# Design review: a three-helix face against a very short patch repair endonuclease

## The starting design and how it sits

The target is a very short patch repair endonuclease from Alphaproteobacteria, possibly one domain of it. Enzymes of this family nick DNA beside T:G mismatches.

Target sequence: MRRRTDVFSPEKRSEVMRAVKSANTGPEIALRRALCARGLRYRLHGALPGRPDLVFARARSVIFVHGCFWHGHDCPRGRRLPKANAAYWRAKIARNRARDRKALVDLNRLGWRALVLWECELKAIDRAARKAAAWLSRGAT

The binder is an 83-residue helical miniprotein.

Starting binder sequence: MPFDLDSFSNESLEEILAFVEALEEGAGDEEFIVDAARDLRNDPEFRGMPPELAQLMQEVLEAFLNGEDLEDFIAEIRERISQ

A model of the two together, with the target as the first chain:
């Protein structure tokens, strides 16, 4: 019998902890490496509305990498709201989404283009990098 | 533990409690737990939280994943909220 709320076996807990540690180095860094391999140069964490994850100054373009749960992505992961305290979670996600929308509007008013990449999309990192590269090319005029 | 719970508002304490309850409800959903940890650890300010609250939530998540007993911590939070 487990001694508290942990429902993972010791072996499964080790696997999940390793995955958690990879997430700290993981998909965003992999995306950055894939973009760099394609010759795309960026700055990290610009002082722009919403504090974008990647800033492409020459193209006046930014990329956000959003967590699906915290930013309320319309996908299976993002639609999975906790049943406990559901009103709290709906309100919290709604505030995050409103903040995200305001940041995109503010960026547009400053002449910047923005792309959102969701963490579920980063499971296919090469596809995500191609999508970003194509999007950046369309804005380069 | 490392945080002075008296320094958090009842609203912040309710957020921690709601987070713990979501972890228990989502236990066994590896992708949910990994995504939550990544968001909290990498860019807490972009997730709409004050840094100190995000730090506490990160430590709660890590304690949960390490198999630490959170019952006394949860009881302490509930007691403070009810006062």

Every structure and every binding outcome below comes from a structure prediction model, not from an experiment, so whether any of these designs really binds is unknown.

Three of the binder's helices do most of the work in the starting model. Helix 1 lies along the target's stretch from Pro82 to Trp89: binder Ala18 and Ala22 pack there, Glu21 hydrogen-bonds to target Asn85, and Glu25 reaches the backbone of target Lys83 and Ala84. Helix 2 crosses the middle, with binder Phe32 on target Phe69, Asp39 and Leu40 on target Trp70, and acidic residues facing target Lys12, Arg77 and Lys123. Helix 4 adds Leu65, which rests on target Phe8 and Met17. Helix 3 has little steady contact.

Each round below tests its change on the current lead, and a change is carried forward only if predicted binding improves.

## Helices 2 and 3 over the target's charged rim

Round 1 puts glutamate in place of Arg38, in the middle of helix 2. Predicted binding is weaker, and the starting design remains the current lead. Arg38 packs on target Pro27 and forms a salt bridge with target Glu119. With glutamate there, the model finds no placement it can trust. A likely reason is charge: the mutation swaps an attraction to Glu119 for a repulsion.

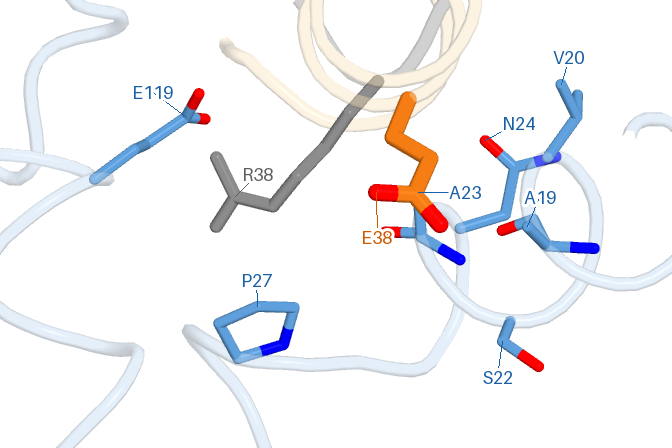
Glutamate in place of binder Arg38, laid onto the earlier design's pose near target Pro27 and Glu119, with the old side chain gray, the new one orange and the target's residues blue. Dashes in these pictures mark polar contacts in a single prediction; the description keeps to bonds found in a majority of the models.

Round 2 puts serine in place of Glu45, on helix 3. Predicted binding is weaker again, and the lead stands. Glu45 has no steady partner on the target in the lead, and the serine version gives no reliable pose to compare, so the contacts do not explain this result.

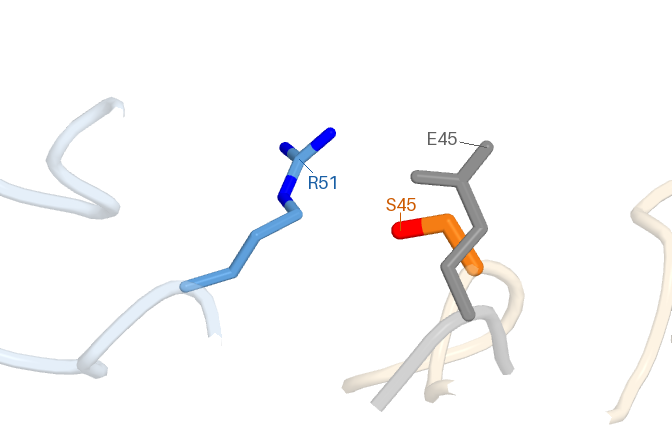
Serine in place of binder Glu45, with target Arg51.

Round 3 puts aspartate in place of Arg47, also on helix 3. Predicted binding is about the same, so the lead is unchanged. Arg47 has no steady contact, whereas Asp47 forms a salt bridge with target Arg99, and binder Glu24 now packs on target Arg4. The new pairing of opposite charges is sensible chemistry, but it brings no predicted gain, perhaps because freeing both charges from water costs about as much as the pair returns.

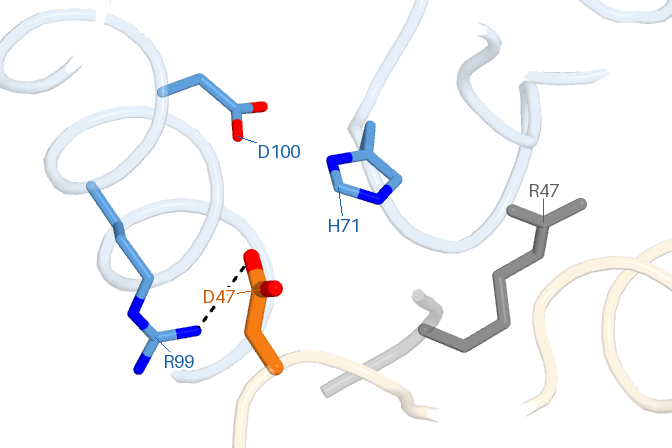
Aspartate in place of binder Arg47, with the old binder laid onto the new pose beside target His71, Arg99 and Asp100.

Round 4 puts aspartate in place of Phe32, near the start of helix 2. Predicted binding is weaker, and the mutation is dropped. Phe32 packs on target Phe69, one aromatic ring against another. The aspartate version has no dependable pose, probably because a small charged group cannot replace that apolar contact.

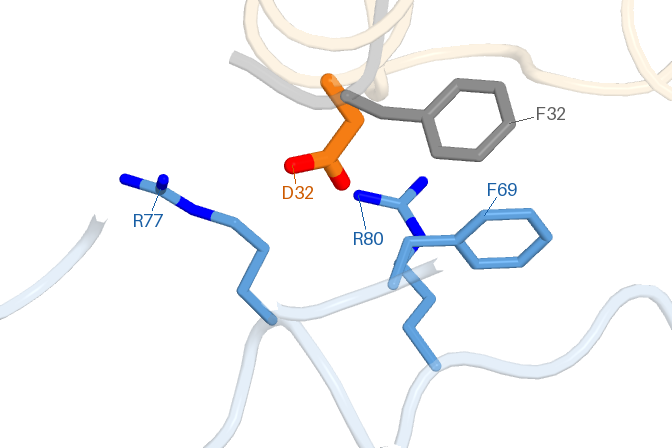
Aspartate in place of binder Phe32, laid onto the earlier design's pose near target Phe69, Arg77 and Arg80.

## The end of helix 1 and the target's Pro82 loop

Round 5 puts phenylalanine in place of Gly26, at the end of helix 1. Predicted binding is stronger, and this version becomes the current lead. Glycine has no side chain to offer and makes no steady contact; Phe26 packs on target Pro82. Binder Asp29 stops packing on target Arg80, yet the outcome still improves. The plausible reason is that a large apolar ring covers a proline that was partly bare.

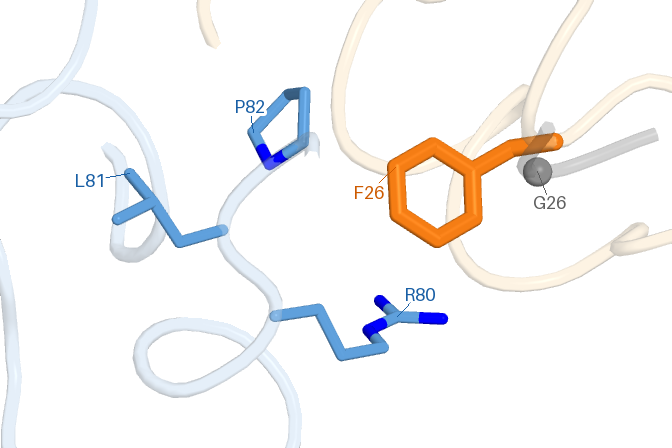
Phenylalanine in place of binder Gly26, with target Arg80, Leu81 and Pro82.

Round 6 puts isoleucine in place of Glu25, the neighbor of Phe26. Predicted binding is far weaker, and the lead keeps its glutamate. Glu25 packs on target Pro82 and Lys83, and its side chain hydrogen-bonds to the backbone of target Lys83 and Ala84. The isoleucine version has no trustworthy pose. Isoleucine can offer apolar bulk, but it cannot form those hydrogen bonds, which is the likeliest cause.

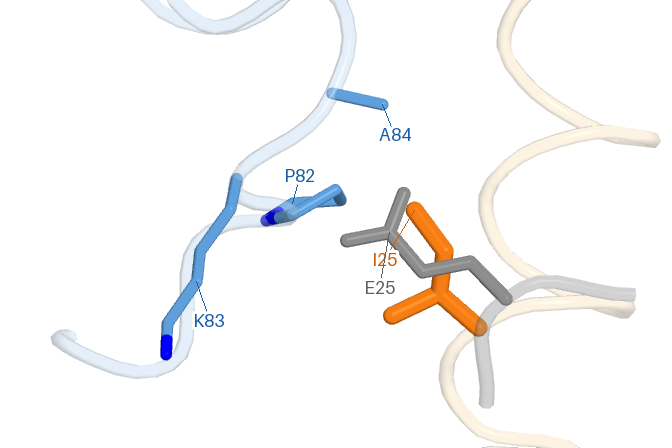
Isoleucine in place of binder Glu25, with target Pro82, Lys83 and Ala84.

Round 7 puts arginine in place of the same Glu25. Predicted binding is far weaker here too, and the lead stays as it is. Again the model commits to no pose. Arginine is long and polar, but it carries the wrong charge to sit beside target Lys83, which may be what defeats it.

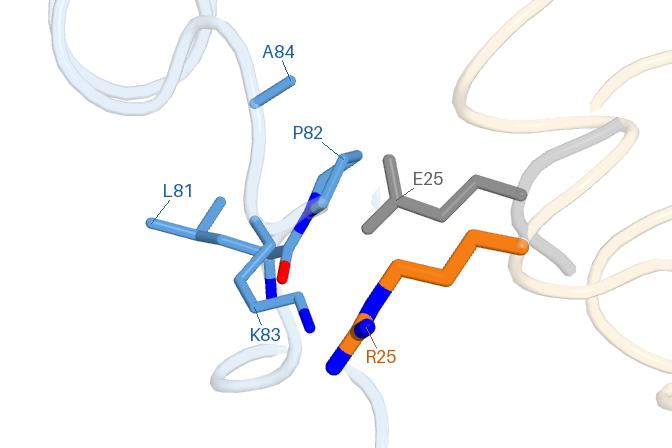
Arginine in place of binder Glu25, with target Leu81, Pro82, Lys83 and Ala84.

## Around the core: the target's Arg51 edge, Val20 and Glu119

Round 8 makes two mutations, isoleucine in place of Phe46 on helix 3 and tyrosine in place of Gln58 on helix 4. Predicted binding is about the same, and neither is kept. Phe46 has no steady contact; Ile46 packs on target Gly50 and Arg51, and its backbone hydrogen-bonds to target Arg99. Gln58 only grazes target Val20, while Tyr58 packs on it and hydrogen-bonds to its backbone. Meanwhile binder Asp39 stops packing on target Gly67. More contacts at the rim do not add up to a better prediction, and the pair cannot be separated.

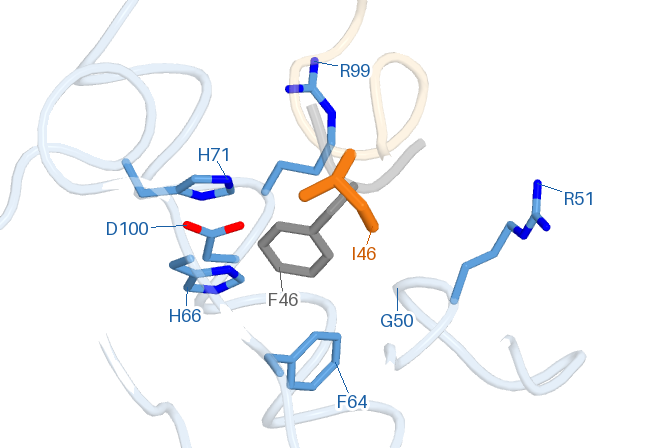
Isoleucine in place of binder Phe46, with target Gly50, Arg51 and Arg99 among the residues drawn.

Round 9 puts isoleucine in place of Arg38, the position that took glutamate in round 1. Predicted binding is about the same, so arginine stays. In the current lead Arg38 packs on target Ala23 and lies uncomfortably near the like charge of target Arg77. Ile38 keeps Ala23 and adds packing on target Glu119. Taken with round 1, this suggests that the site tolerates a neutral side chain but not a negative one.

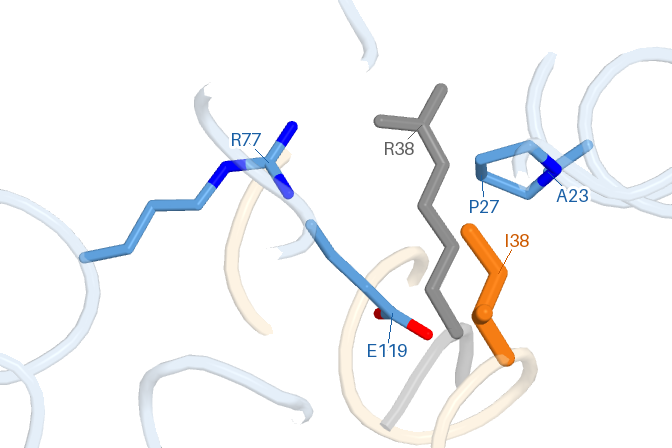
Isoleucine in place of binder Arg38, with target Ala23, Pro27, Arg77 and Glu119.

Round 10 pairs histidine in place of Asp43, in the loop after helix 2, with threonine in place of Gln58. Predicted binding is about the same, and the lead does not change. His43 makes only a glancing contact with target Asp53, and Thr58 gives up the faint touch on target Val20. With so little contact before or after, a flat result is unsurprising.

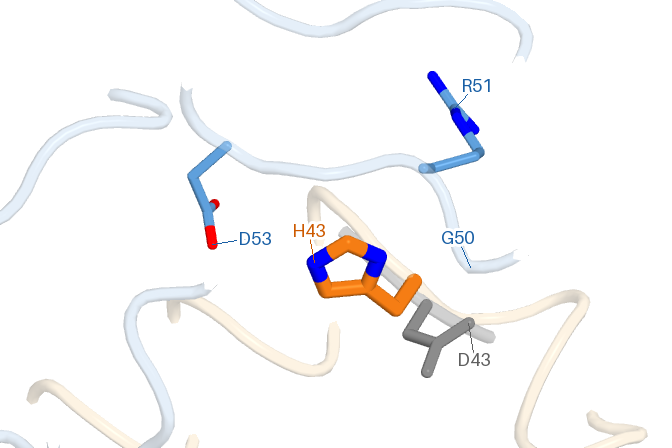
Histidine in place of binder Asp43, with the old binder laid onto the new pose near target Gly50, Arg51 and Asp53.

Round 11 pairs alanine in place of Glu31, on helix 2, with serine in place of Gly48, on helix 3. Predicted binding is about the same, and both are set aside. Glu31 lightly touches target Arg77, Arg80 and Lys123; Ala31 brushes only Arg77, and Ser48 reaches nothing. Binder Arg41 gains a hydrogen bond to the backbone of target Val20, while Val34 stops packing on target Ala19. The small shifts seem to offset one another.

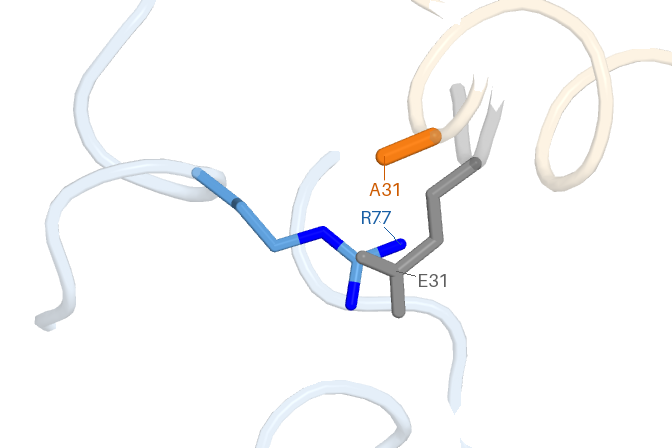
Alanine in place of binder Glu31, with the old binder laid onto the new pose near target Arg77.

Round 12 pairs glutamine in place of Ala18, on helix 1, with arginine in place of Asn66, on helix 4. Predicted binding is about the same, and the lead holds. Gln18 keeps the packing on target Asn85, Tyr88 and Trp89 and adds a hydrogen bond to Asn85. Arg66, like Asn66, merely skims target Met17. Elsewhere, binder Glu25 loses its hydrogen bond to the backbone of target Ala84, which may cancel any benefit.

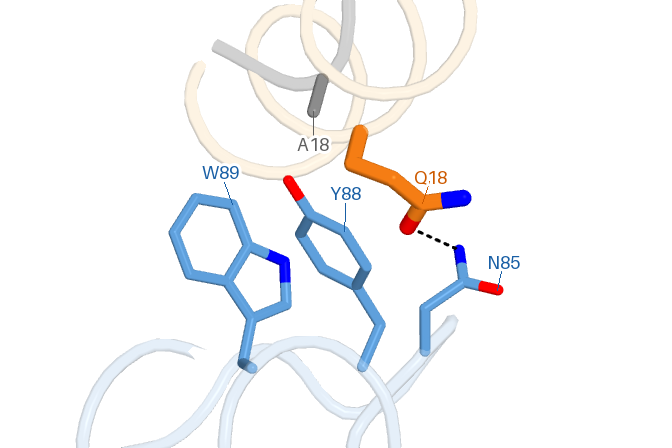
Glutamine in place of binder Ala18, with target Asn85, Tyr88 and Trp89.

Round 13 puts glutamate in place of Phe46. Predicted binding is about the same, and phenylalanine remains. Glu46 grazes target Gly50, Arg51 and Arg99. Its charge suits the two arginines, but the contact is probably too slight to matter.

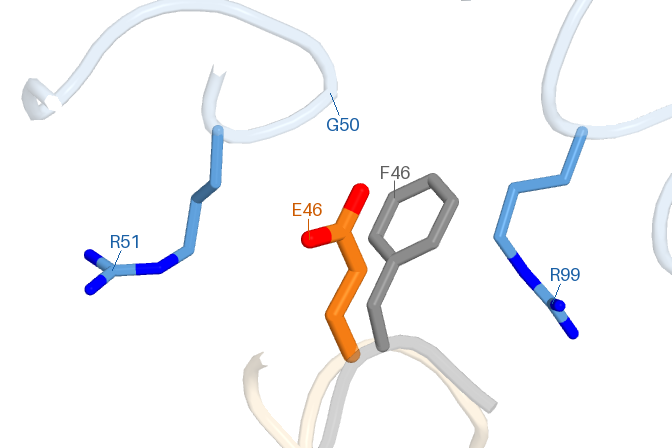
Glutamate in place of binder Phe46, with the old binder laid onto the new pose near target Gly50, Arg51 and Arg99.

Round 14 puts tyrosine in place of Asn42, at the end of helix 2. Predicted binding is about the same, and asparagine stays in the lead. Asn42 hydrogen-bonds to target Glu119. Tyr42 loses that bond and lightly touches target Glu28 and Asp53 instead. The lost bond seems to carry little weight in the prediction.

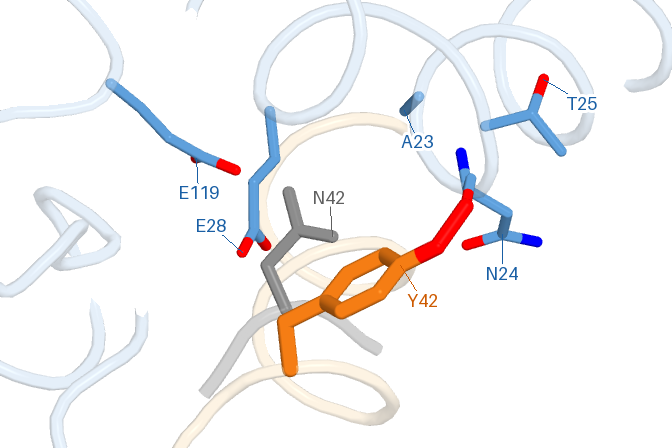
Tyrosine in place of binder Asn42, with target Glu28 and Glu119 among the residues drawn.

## Helix 2 on the target's Phe69 and Trp70

Round 15 puts methionine in place of Ala36, in the center of helix 2. Predicted binding is far stronger, and Met36 joins Phe26 in the current lead. Ala36 hardly reaches target Trp70, whereas Met36 packs on target Phe69, Trp70 and Trp89. A longer, apolar side chain filling space among three aromatic residues is the natural explanation.

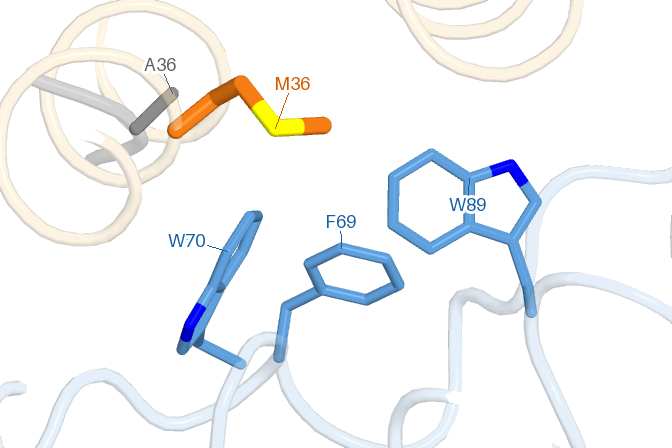
Methionine in place of binder Ala36, with target Phe69, Trp70 and Trp89.

Round 16 makes two mutations on helix 2, tryptophan in place of Phe32 and methionine in place of Asp35. Predicted binding is stronger, and both are carried forward. Trp32 still packs on target Phe69. Asp35 gives up a salt bridge with target Arg77, but also an awkward closeness to the like charge of target Glu119; Met35 packs on target Gly67 and Glu119. Binder Asp29 now pairs with Arg77. More apolar surface may account for the gain, but the round cannot say which mutation earns it.

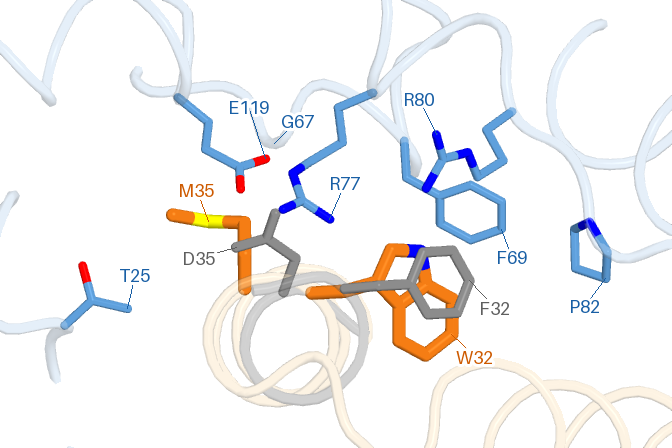
Tryptophan in place of binder Phe32 and methionine in place of binder Asp35, with target Gly67, Phe69, Arg77 and Glu119 among the residues drawn.

Round 17 puts glutamate in place of Pro44, where helix 3 begins. Predicted binding is far weaker, and the lead keeps its proline. Pro44 packs on target Arg99, and Glu44 scarcely meets it despite the opposite charge. Losing one packing contact seems too little to explain so large a drop; a change in the binder's own turn is possible, but the contacts do not show it.

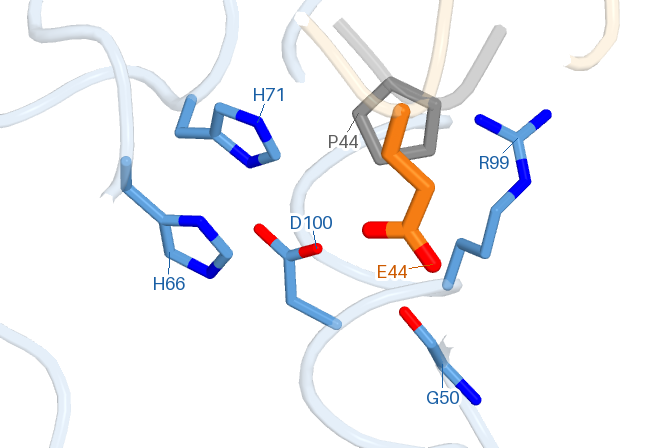
Glutamate in place of binder Pro44, with the old binder laid onto the new pose near target His71 and Arg99.

Round 18 puts tyrosine in place of Asp39, on helix 2. Predicted binding is weaker, and aspartate stays. Asp39 packs on target Trp70 while its side chain hydrogen-bonds to the backbone of target Gly67. Tyr39 still packs on Trp70 and hydrogen-bonds to it, but loses the Gly67 bond, and binder Met35 also leaves Gly67. The larger side chain probably disturbs a close fit.

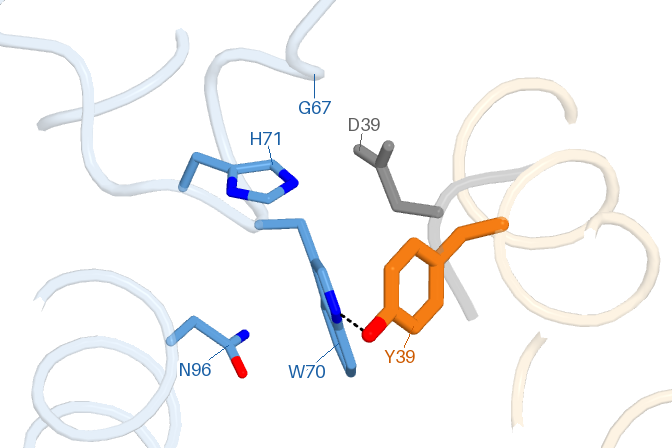
Tyrosine in place of binder Asp39, with target Gly67 and Trp70 among the residues drawn.

## The best design as a whole

The best design is the lead from round 16, with Phe26, Trp32, Met35 and Met36 as its four differences from the start. Its predicted binding is far stronger than the starting design's.

Final binder sequence: MPFDLDSFSNESLEEILAFVEALEEFAGDEEWIVMMARDLRNDPEFRGMPPELAQLMQEVLEAFLNGEDLEDFIAEIRERISQ

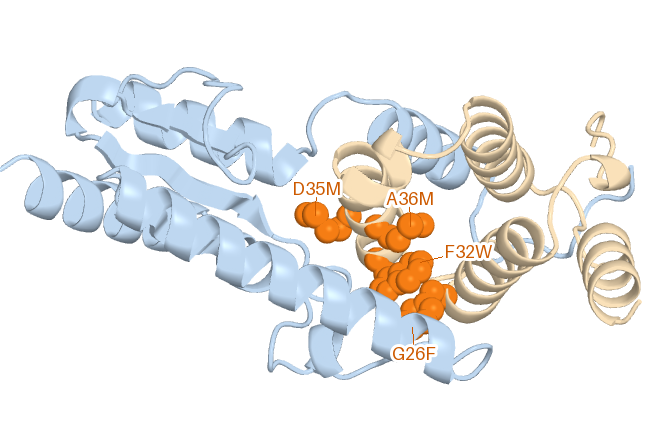
The whole final complex, with the target pale blue, the binder pale orange and the side chains that differ from the start shown as orange spheres.

## What this target wants from a binder

The predictions favor an apolar center on helix 2, set against target Phe69 and Trp70. Position 36 wants a long apolar side chain, and methionine there brings a large predicted gain by itself. Position 32 wants an aromatic one: aspartate fails, while tryptophan does well, though only in company with Met35. That shared result leaves the separate value of methionine at 35 open.

At the end of helix 1, the predictions favor a large aromatic side chain at 26 to cover target Pro82, and glutamate at 25 to hold the backbone of target Lys83 and Ala84. Neither apolar bulk nor a positive charge replaces that glutamate. Aspartate at 39 is also worth keeping, for its compact hold on target Gly67 beside Trp70.

Position 38 accepts arginine or isoleucine, but a negative charge near target Glu119 is best avoided. Proline at 44 and glutamate at 45 should stay, even though the contacts explain neither result well. In the final model Glu45 does pair with target Lys92, Arg95 and Arg99, which hints at a role for its charge.

Positions 42, 46 and 47 look permissive, and so do 18, 31, 43, 48, 58 and 66, although those six were changed only in pairs. Added polar or charged contacts there leave the prediction flat, so new effort is better spent on filling apolar space around the target's aromatic residues.